# Antibody mutations at the interface with Down syndrome cell adhesion molecule

The target was Down syndrome cell adhesion molecule from Cacopsylla melanoneura.

Target sequence: MIPGILVPPKIQPFSFGEEAREAGDSVSSVCQLIGDLPMNISWLMNGRLIPGGAGSQAEEESSDISVSQTGRRMSMLAIEAVKHTLAGNYTCFAVNQAGNASYSAELKVNG

Starting antibody Fv, numbered sequentially along each chain: VH: QVQLTESGPGLVAPSQSLSITCTVSGFSLRRRNIHWVRQPPGKGLEWLVVILIDGSAVYNSALKSRLSISKDNSKSQVFLKMNSLQTDDTAMYYCARDDNFDYWGQGTTLTVSS VL: DIELTQSPATLSVTPGDSVSLSCRASQSIDNYLHWYQQKSHESPRLLIKYASTLESGIPSRFSGSGSGTDFTLSINSVETEDFGMYFCQQHDDVPLTFGGGTKLEIK

The predicted pose of the binder on its target:
Amino acid sequence: MIPGILVPPKIQPFSFGEEAREAGDSVSSVCQLIGDLPMNISWLMNGRLIPGGAGSQAEEESSDISVSQTGRRMSMLAIEAVKHTLAGNYTCFAVNQAGNASYSAELKVNG
Amino acid sequence: QVQLTESGPGLVAPSQSLSITCTVSGFSLRRRNIHWVRQPPGKGLEWLVVILIDGSAVYNSALKSRLSISKDNSKSQVFLKMNSLQTDDTAMYYCARDDNFDYWGQGTTLTVSS
Amino acid sequence: DIELTQSPATLSVTPGDSVSLSCRASQSIDNYLHWYQQKSHESPRLLIKYASTLESGIPSRFSGSGSGTDFTLSINSVETEDFGMYFCQQHDDVPLTFGGGTKLEIK
């Protein structure tokens, strides 16, 4: 047994699907990680931080995008009702002492 | 103000099913996870399940075959079902918010007895 | 599964005493540990989150320390409303698990 070996984050691929979504559709994706702790998980939309990431104490807001975490290796991003302003590139970014990783998926919206 | 309230049948016979409801107010189920935790009389706490913001769930593996969970965001309700009840399922059942369990309901007692 | 072992099982004290309660994890959980108080016939109440952060509205006589596998909840000058059960809970990985509890009772 080799306890205490740090492994960099690895992000399992995720997507919002290949087809464009219609306005009002519900979508979600899960950022699932493998890696050593401590670990930070953040979500970005077109390069800008989405509030409410892992370990966040961000104030609850009336936002189109919801982020929540279960344990420290799984973060979910969900949009109950998609609209064209939410189209774009969504990135999960994870950091631990051994390194970092990111993975991006595009959300396409008609209109 | 944040509030969680459990409701359930109270008394159920062995081998039957439990259905209990957690009704929430002061926050949206679209943005917060909800956990279920039980406590047998005079004993400690056992985590059962979390329902995530998109409605998917992660179960305690020891109980996974008997549990199912769902929710209705518009009604602010979470529904827990447990099948094949036995007397050792007698406990107080709580729902709680987020991974830090910052808010708990008052609990609902389930007694499994003939 | 991550096991949490709390000790002692029972702690008998006089109001005004200072006490420490222990929680030991079977593997490192960094600071992903919470402490709860549960009075008789009540639901649990969050006291300390992330090992050492005092929850809003909790008296400053409560404090938490530790990281990794060894954690301590301290109560400076116990008051009569503090008697009851205290549980630790890890939130590092599922299944989320609780310690067996420490009963704080009047001597």

All structures and binding outcomes here were predicted by computation, not measured.

## 1. Light-chain Y32D/D92Y

Introduced into the starting antibody, light-chain Y32D/D92Y was predicted to be a large improvement for binding. In CDR-L1, Y32 had packed against target R72, and D32 formed a salt bridge with it. In CDR-L3, D92 gave up its own bridge to R72, while Y92 packed against target L37, P38 and R72 and made a backbone-to-backbone hydrogen bond with R72.

The exchange plausibly kept a charge partner for the arginine while covering nonpolar surface beside it. However, the pose shifted and heavy-chain contacts rearranged, so neither mutation could take the credit alone. This design became the parent, the baseline for further mutation.

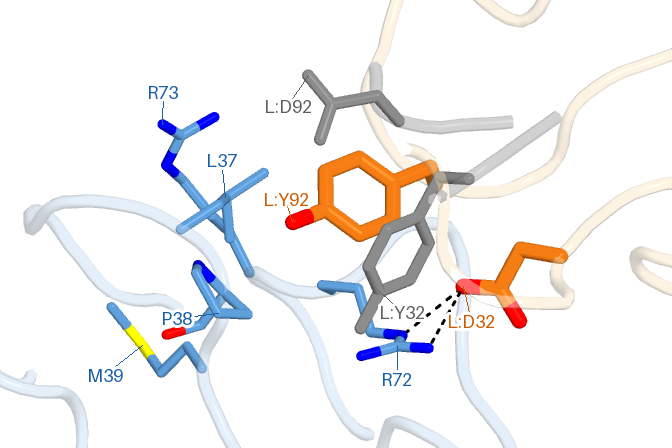
Light-chain Y32D/D92Y near target L37, P38, R72 and R73, with old side chains gray, new ones orange and target residues blue. Here and below, any dashes link polar atoms that lie close in one sampled model; the discussion ignores those that don't recur across predictions.

## 2. Light-chain L96F

With the parent as the baseline, light-chain L96F raised predicted affinity. The CDR-L3 leucine had only grazed target T70, whereas phenylalanine packed against T70, G71 and M74, suggesting that the larger ring filled unused space. Heavy-chain contacts also adjusted: L52 moved from target M76 to M74, and S56 gained a hydrogen bond to target Q32. F96 was carried forward.

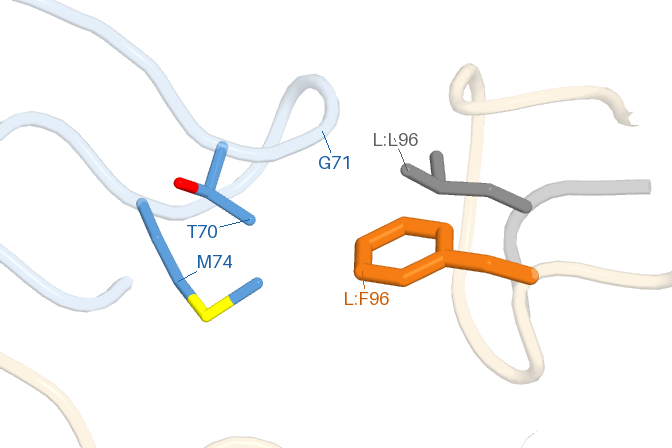
Light-chain L96F with target T70, G71 and M74.

## 3. Heavy-chain V58L/light-chain D30Y

Heavy-chain V58L/light-chain D30Y was predicted to bind more loosely than the parent. In a different pose, CDR-H2 L58 only brushed target M74, which valine had packed against. CDR-L1 Y30 lay against target L37, without the aspartate's salt bridge to R72. Either loss could have mattered, and the parent was retained.

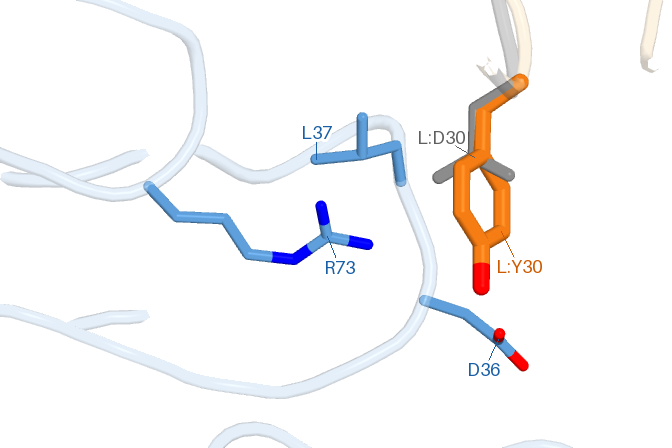
Light-chain D30Y near target D36, L37 and R73, with the old binder laid onto the new pose.

## 4. Heavy-chain R31G/D54F

The heavy-chain R31G/D54F mutant looked like a step backward in the predictions. CDR-H1 R31 had rested against target E80, but glycine held no lasting contact. In CDR-H2, D54 had packed on target V30, while F54 met S66 and V67 in an altered pose. The new aromatic contacts apparently did not make up for what was lost, and neither mutation was kept.

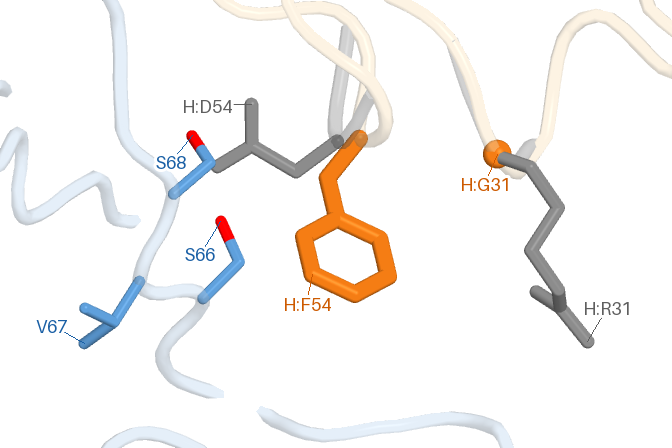
Heavy-chain R31G/D54F near target S66, V67 and S68, with the old binder laid onto the new pose.

## 5. Heavy-chain N33Y/light-chain F96Y

When heavy-chain N33Y/light-chain F96Y was applied, predicted binding went down. Heavy-chain Y33 replaced asparagine's hydrogen bond to target T70 with one to the Q69 backbone, and packed on T70 and M76. Light-chain Y96 hydrogen-bonded to T70 but lost the M74 packing, as did heavy-chain L52. The added hydrogen bonds may have been worth less than nonpolar cover over the methionine. The parent stayed.

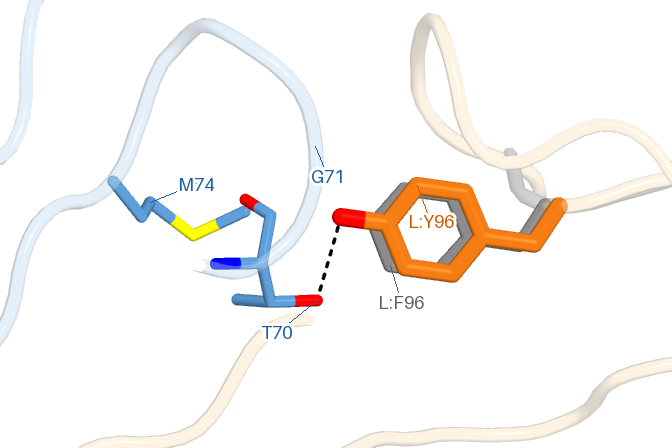
Light-chain F96Y with target T70, G71 and M74.

## 6. Heavy-chain I53F/light-chain F96P

Heavy-chain I53F/light-chain F96P was a major setback for predicted binding. In the parent, heavy-chain I53 packed on target S28 and M76, and light-chain F96 on T70, G71 and M74. The mutant could not be placed reliably on the target. Proline removed a useful ring and phenylalanine may have crowded the target's strands, but both explanations remained conjecture. The pair was dropped.

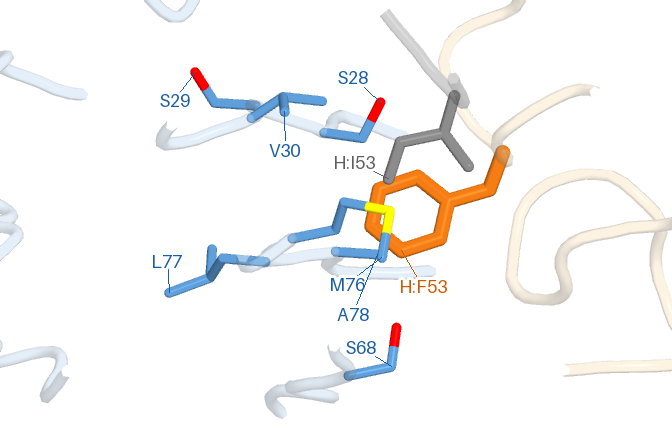
Heavy-chain I53F near target S28, V30, S68, M76 and A78.

## 7. Light-chain D93F

Against the parent, light-chain D93F sharply lowered predicted affinity. This CDR-L3 aspartate had packed on target L37 and R73 and formed a salt bridge with R73. Phenylalanine ended up against target Q12, Q32, L33 and I34 in a different pose. As a lone mutation, it suggested that the charge pair helped hold the antibody in place. D93 was retained.

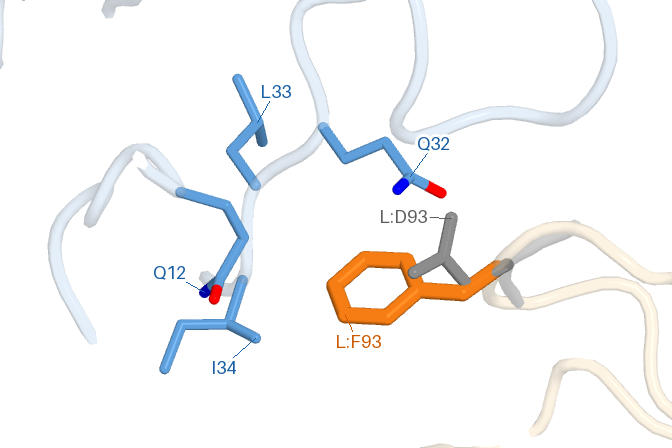
Light-chain D93F near target Q12, Q32, L33 and I34, with the old binder laid onto the new pose.

## 8. Heavy-chain D99A/light-chain Y50I

Heavy-chain D99A/light-chain Y50I came out as probably tighter than the parent in the predictions. CDR-H3 D99 had packed on target T70, while alanine made no persistent contact. CDR-L2 Y50 had touched target S56 and Q57, and isoleucine kept only Q57.

The contacts did not explain the gain. Removing a carboxylate with no charge partner may have reduced the cost of shedding water, but neither mutation was tested alone. Both passed into the new parent.

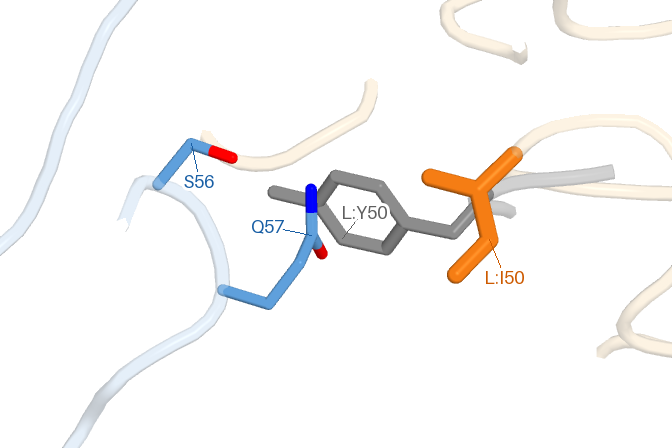
Light-chain Y50I with target S56 and Q57.

## 9. Light-chain Y92H/D93V

In the modelling, light-chain Y92H/D93V looked like a long step backward. H92 only skimmed target L37 and R73, losing tyrosine's packing and backbone hydrogen bond with R72. V93 had no stable contact and could not bridge to R73. The pose changed, plausibly because adjacent CDR-L3 anchors were removed together. The parent was unchanged.

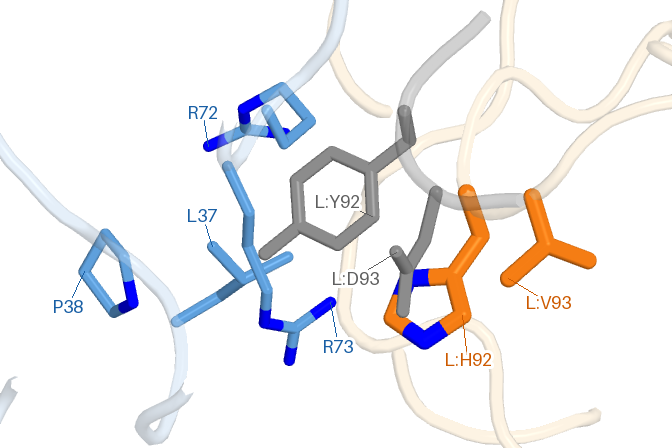
Light-chain Y92H/D93V with target L37, P38, R72 and R73.

## 10. Heavy-chain R31K

With heavy-chain R31K applied, predicted binding stayed about flat. In this parent, arginine hydrogen-bonded to target S66, whereas lysine packed against E80 and formed a salt bridge with it. One polar interaction seemed to offset the other, suggesting that either long, positive side chain suited the site. R31 was kept.

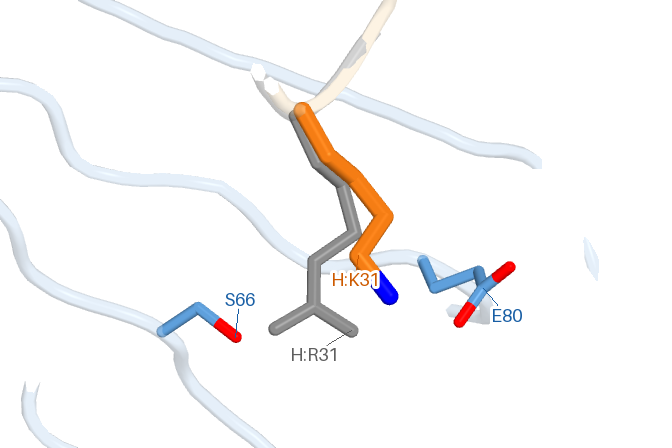
Heavy-chain R31K with target S66 and E80.

## 11. Light-chain H91Y/Y92W

Introduced into the parent, light-chain H91Y/Y92W was a severe setback for computed binding. Y91, like histidine, made only glancing contact around target T70 and G71. W92 still packed on L37 and R72 but lacked the backbone hydrogen bond. Light-chain D30 also lost its packing on R72, and heavy-chain S56 its bond to target Q32. The bulkier rings may have nudged the loop out of position, and neither was kept.

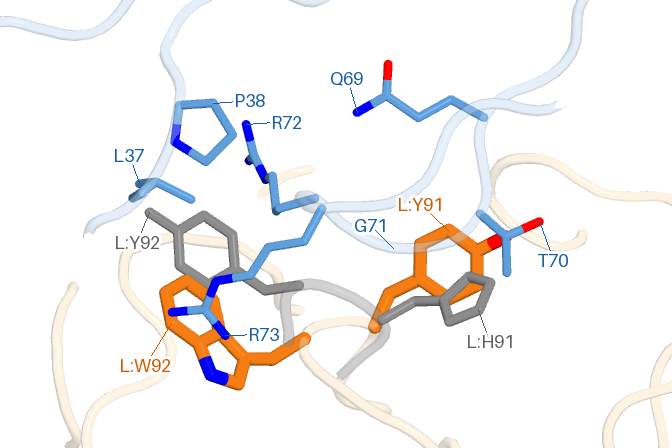
Light-chain H91Y/Y92W with target L37, P38, T70, G71 and R72.

## 12. Heavy-chain R31H/light-chain Y92W

Relative to the parent, heavy-chain R31H/light-chain Y92W greatly lowered predicted affinity. No dependable pose emerged to show what became of the parent's hydrogen bonds from heavy-chain R31 to target S66 and from the light-chain Y92 backbone to R72. Histidine is shorter than arginine and mostly neutral, but W92 had also appeared in design 11, so the cause was ambiguous. Both mutations were discarded.

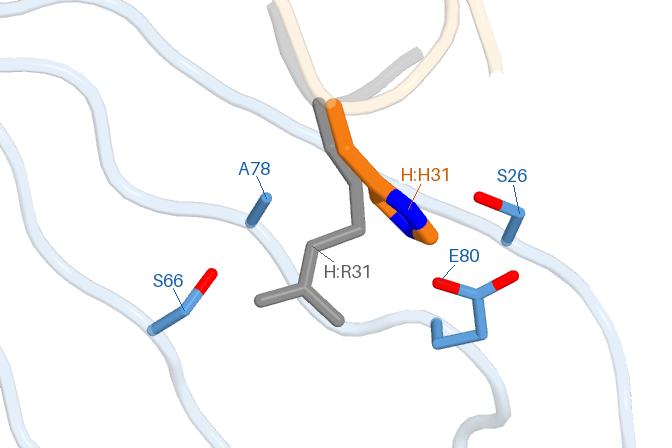
Heavy-chain R31H near target S26, S66, A78 and E80, with the variant laid onto the earlier design's pose.

## 13. Light-chain D93Y/V94T

Light-chain D93Y/V94T was predicted to be far looser than the parent, and its placement was uncertain. V94 had only lightly touched target M74, whereas D93 had supplied the salt bridge to R73. Given design 7, losing the aspartate was the likelier cause, although threonine could have contributed. The parent stood.

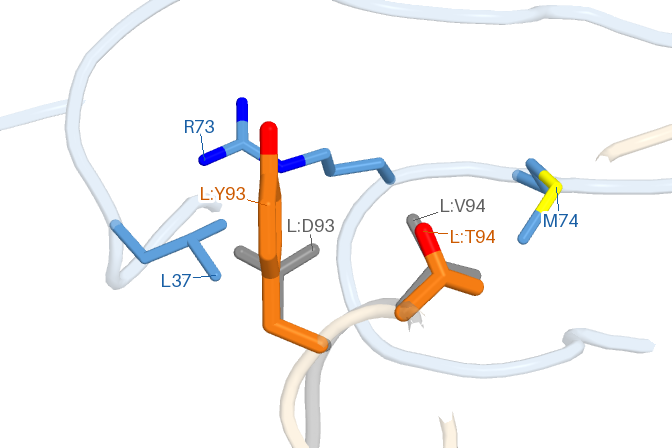
Light-chain D93Y/V94T near target L37, R73 and M74, with the variant laid onto the earlier design's pose.

## 14. Heavy-chain R31E

The heavy-chain R31E mutant looked much worse in the predictions and gave no trustworthy pose. It replaced the arginine that bonded to target S66 with a negative side chain near target E80. Since lysine had been tolerated, charge repulsion was a reasonable inference. R31 remained.

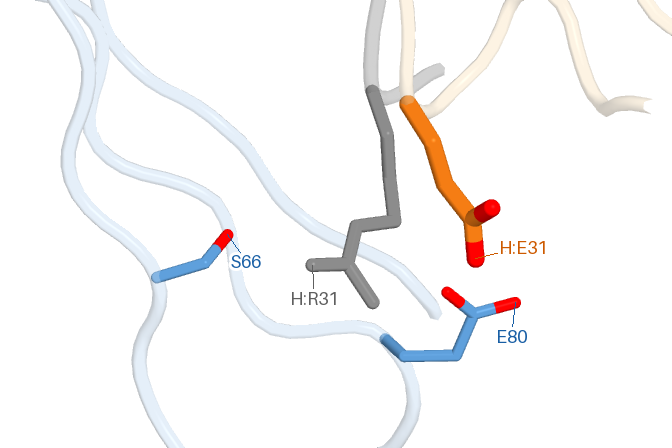
Heavy-chain R31E near target S66 and E80, with the variant laid onto the earlier design's pose.

## 15. Heavy-chain N33W/D54M

When heavy-chain N33W/D54M was applied, predicted binding fell steeply. N33 had hydrogen-bonded to target T70 and packed on M76, while D54 lay against V30. The mutant's pose was unresolved. Larger residues at these positions had also accompanied losses in designs 4 and 5, hinting at limited room, though always alongside another mutation. The pair was not kept.

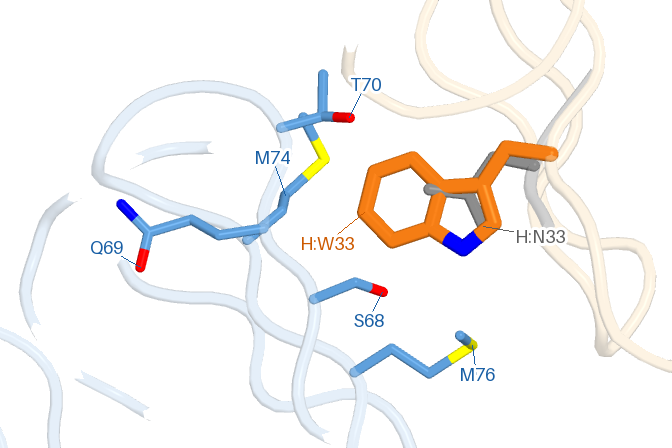
Heavy-chain N33W near target S68, Q69, T70, M74 and M76.

## 16. Light-chain Y92F

On its own, light-chain Y92F was a large setback for predicted binding. The pose shifted, and phenylalanine only grazed target G71 and R73, losing the L37 and R72 packing and the backbone hydrogen bond. That bond did not involve tyrosine's hydroxyl, so the contacts left open why removing it mattered so much. An aromatic ring alone appeared insufficient, and Y92 stayed.

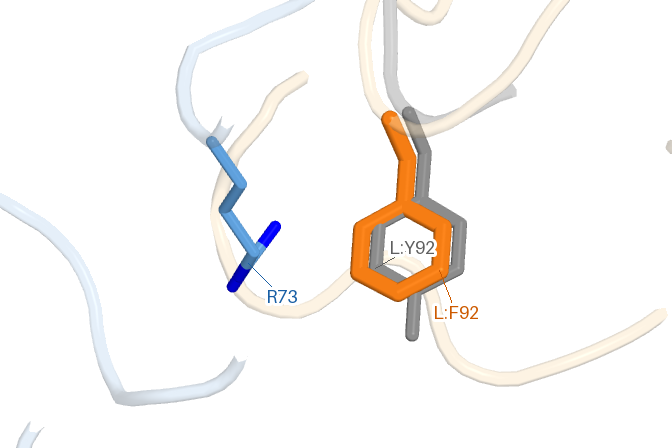
Light-chain Y92F near target R73, with the old binder laid onto the new pose.

## 17. Heavy-chain L52M/light-chain Y92D

Compared with the parent, heavy-chain L52M/light-chain Y92D lowered predicted affinity substantially. In a different pose, heavy-chain M52 packed on target T70 and M76 in place of V30, Q32 and M74. Light-chain D92, the starting residue, bridged to R73 but lost tyrosine's contacts with L37 and R72. The result fitted a preference for tyrosine without ruling out a cost from methionine. Neither was adopted.

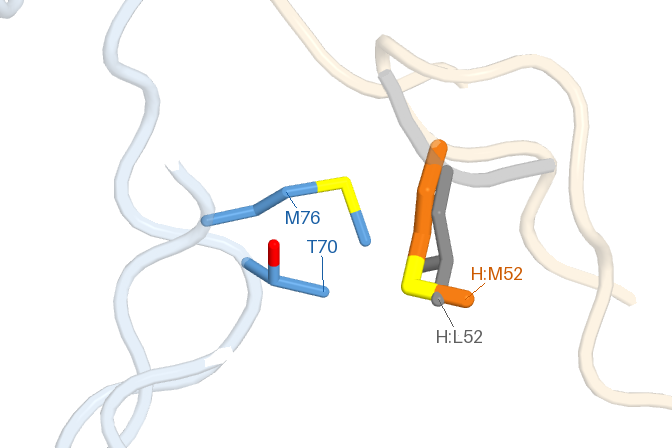
Heavy-chain L52M near target T70 and M76, with the old binder laid onto the new pose.

## What the target wants from a binder

Design 8 was the best overall, combining heavy-chain D99A with light-chain Y32D/Y50I/D92Y/L96F. It was predicted to bind far better than the starting antibody, with a confidently modelled interface.

Final sequence: VH: QVQLTESGPGLVAPSQSLSITCTVSGFSLRRRNIHWVRQPPGKGLEWLVVILIDGSAVYNSALKSRLSISKDNSKSQVFLKMNSLQTDDTAMYYCARDANFDYWGQGTTLTVSS VL: DIELTQSPATLSVTPGDSVSLSCRASQSIDNDLHWYQQKSHESPRLLIKIASTLESGIPSRFSGSGSGTDFTLSINSVETEDFGMYFCQQHYDVPFTFGGGTKLEIK

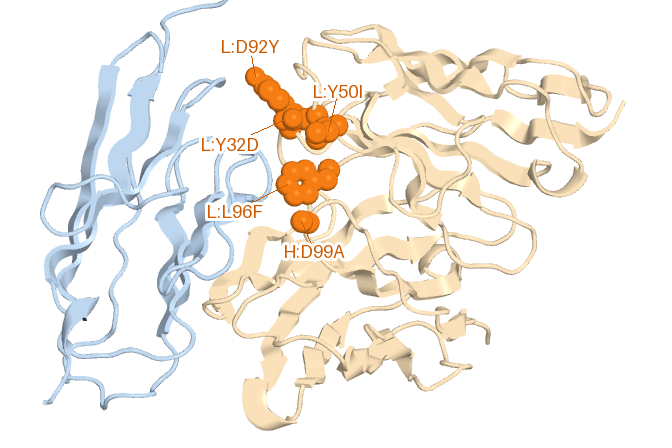
The final complex, with the target pale blue, the binder pale orange and side chains that differ from the start as orange spheres.

The predictions favored acidic partners for the target's loop arginines: light-chain D30 and D32 for R72, and D93 for R73. Between them, light-chain position 92 called for tyrosine, packed against target L37 and R72. Even phenylalanine was a poor substitute.

On the target's strands, the predictions favored nonpolar cover for M74 from light-chain F96 and heavy-chain L52 and V58, with heavy-chain I53 against M76. Heavy-chain N33 and D98 hydrogen-bonded to target T70, and heavy-chain S56 to target Q32, although none was tested alone. Heavy-chain position 31 suited arginine or lysine near target S66 and E80. The smaller heavy-chain A99 and light-chain I50 were favored as a pair.

The clearest changes to avoid, on these predictions, were replacing light-chain Y92 or D93 and putting a negative charge at heavy-chain 31. Paired mutations gave weaker warnings against added bulk at heavy-chain 33, 53 and 54, and against tyrosine or proline at light-chain 96.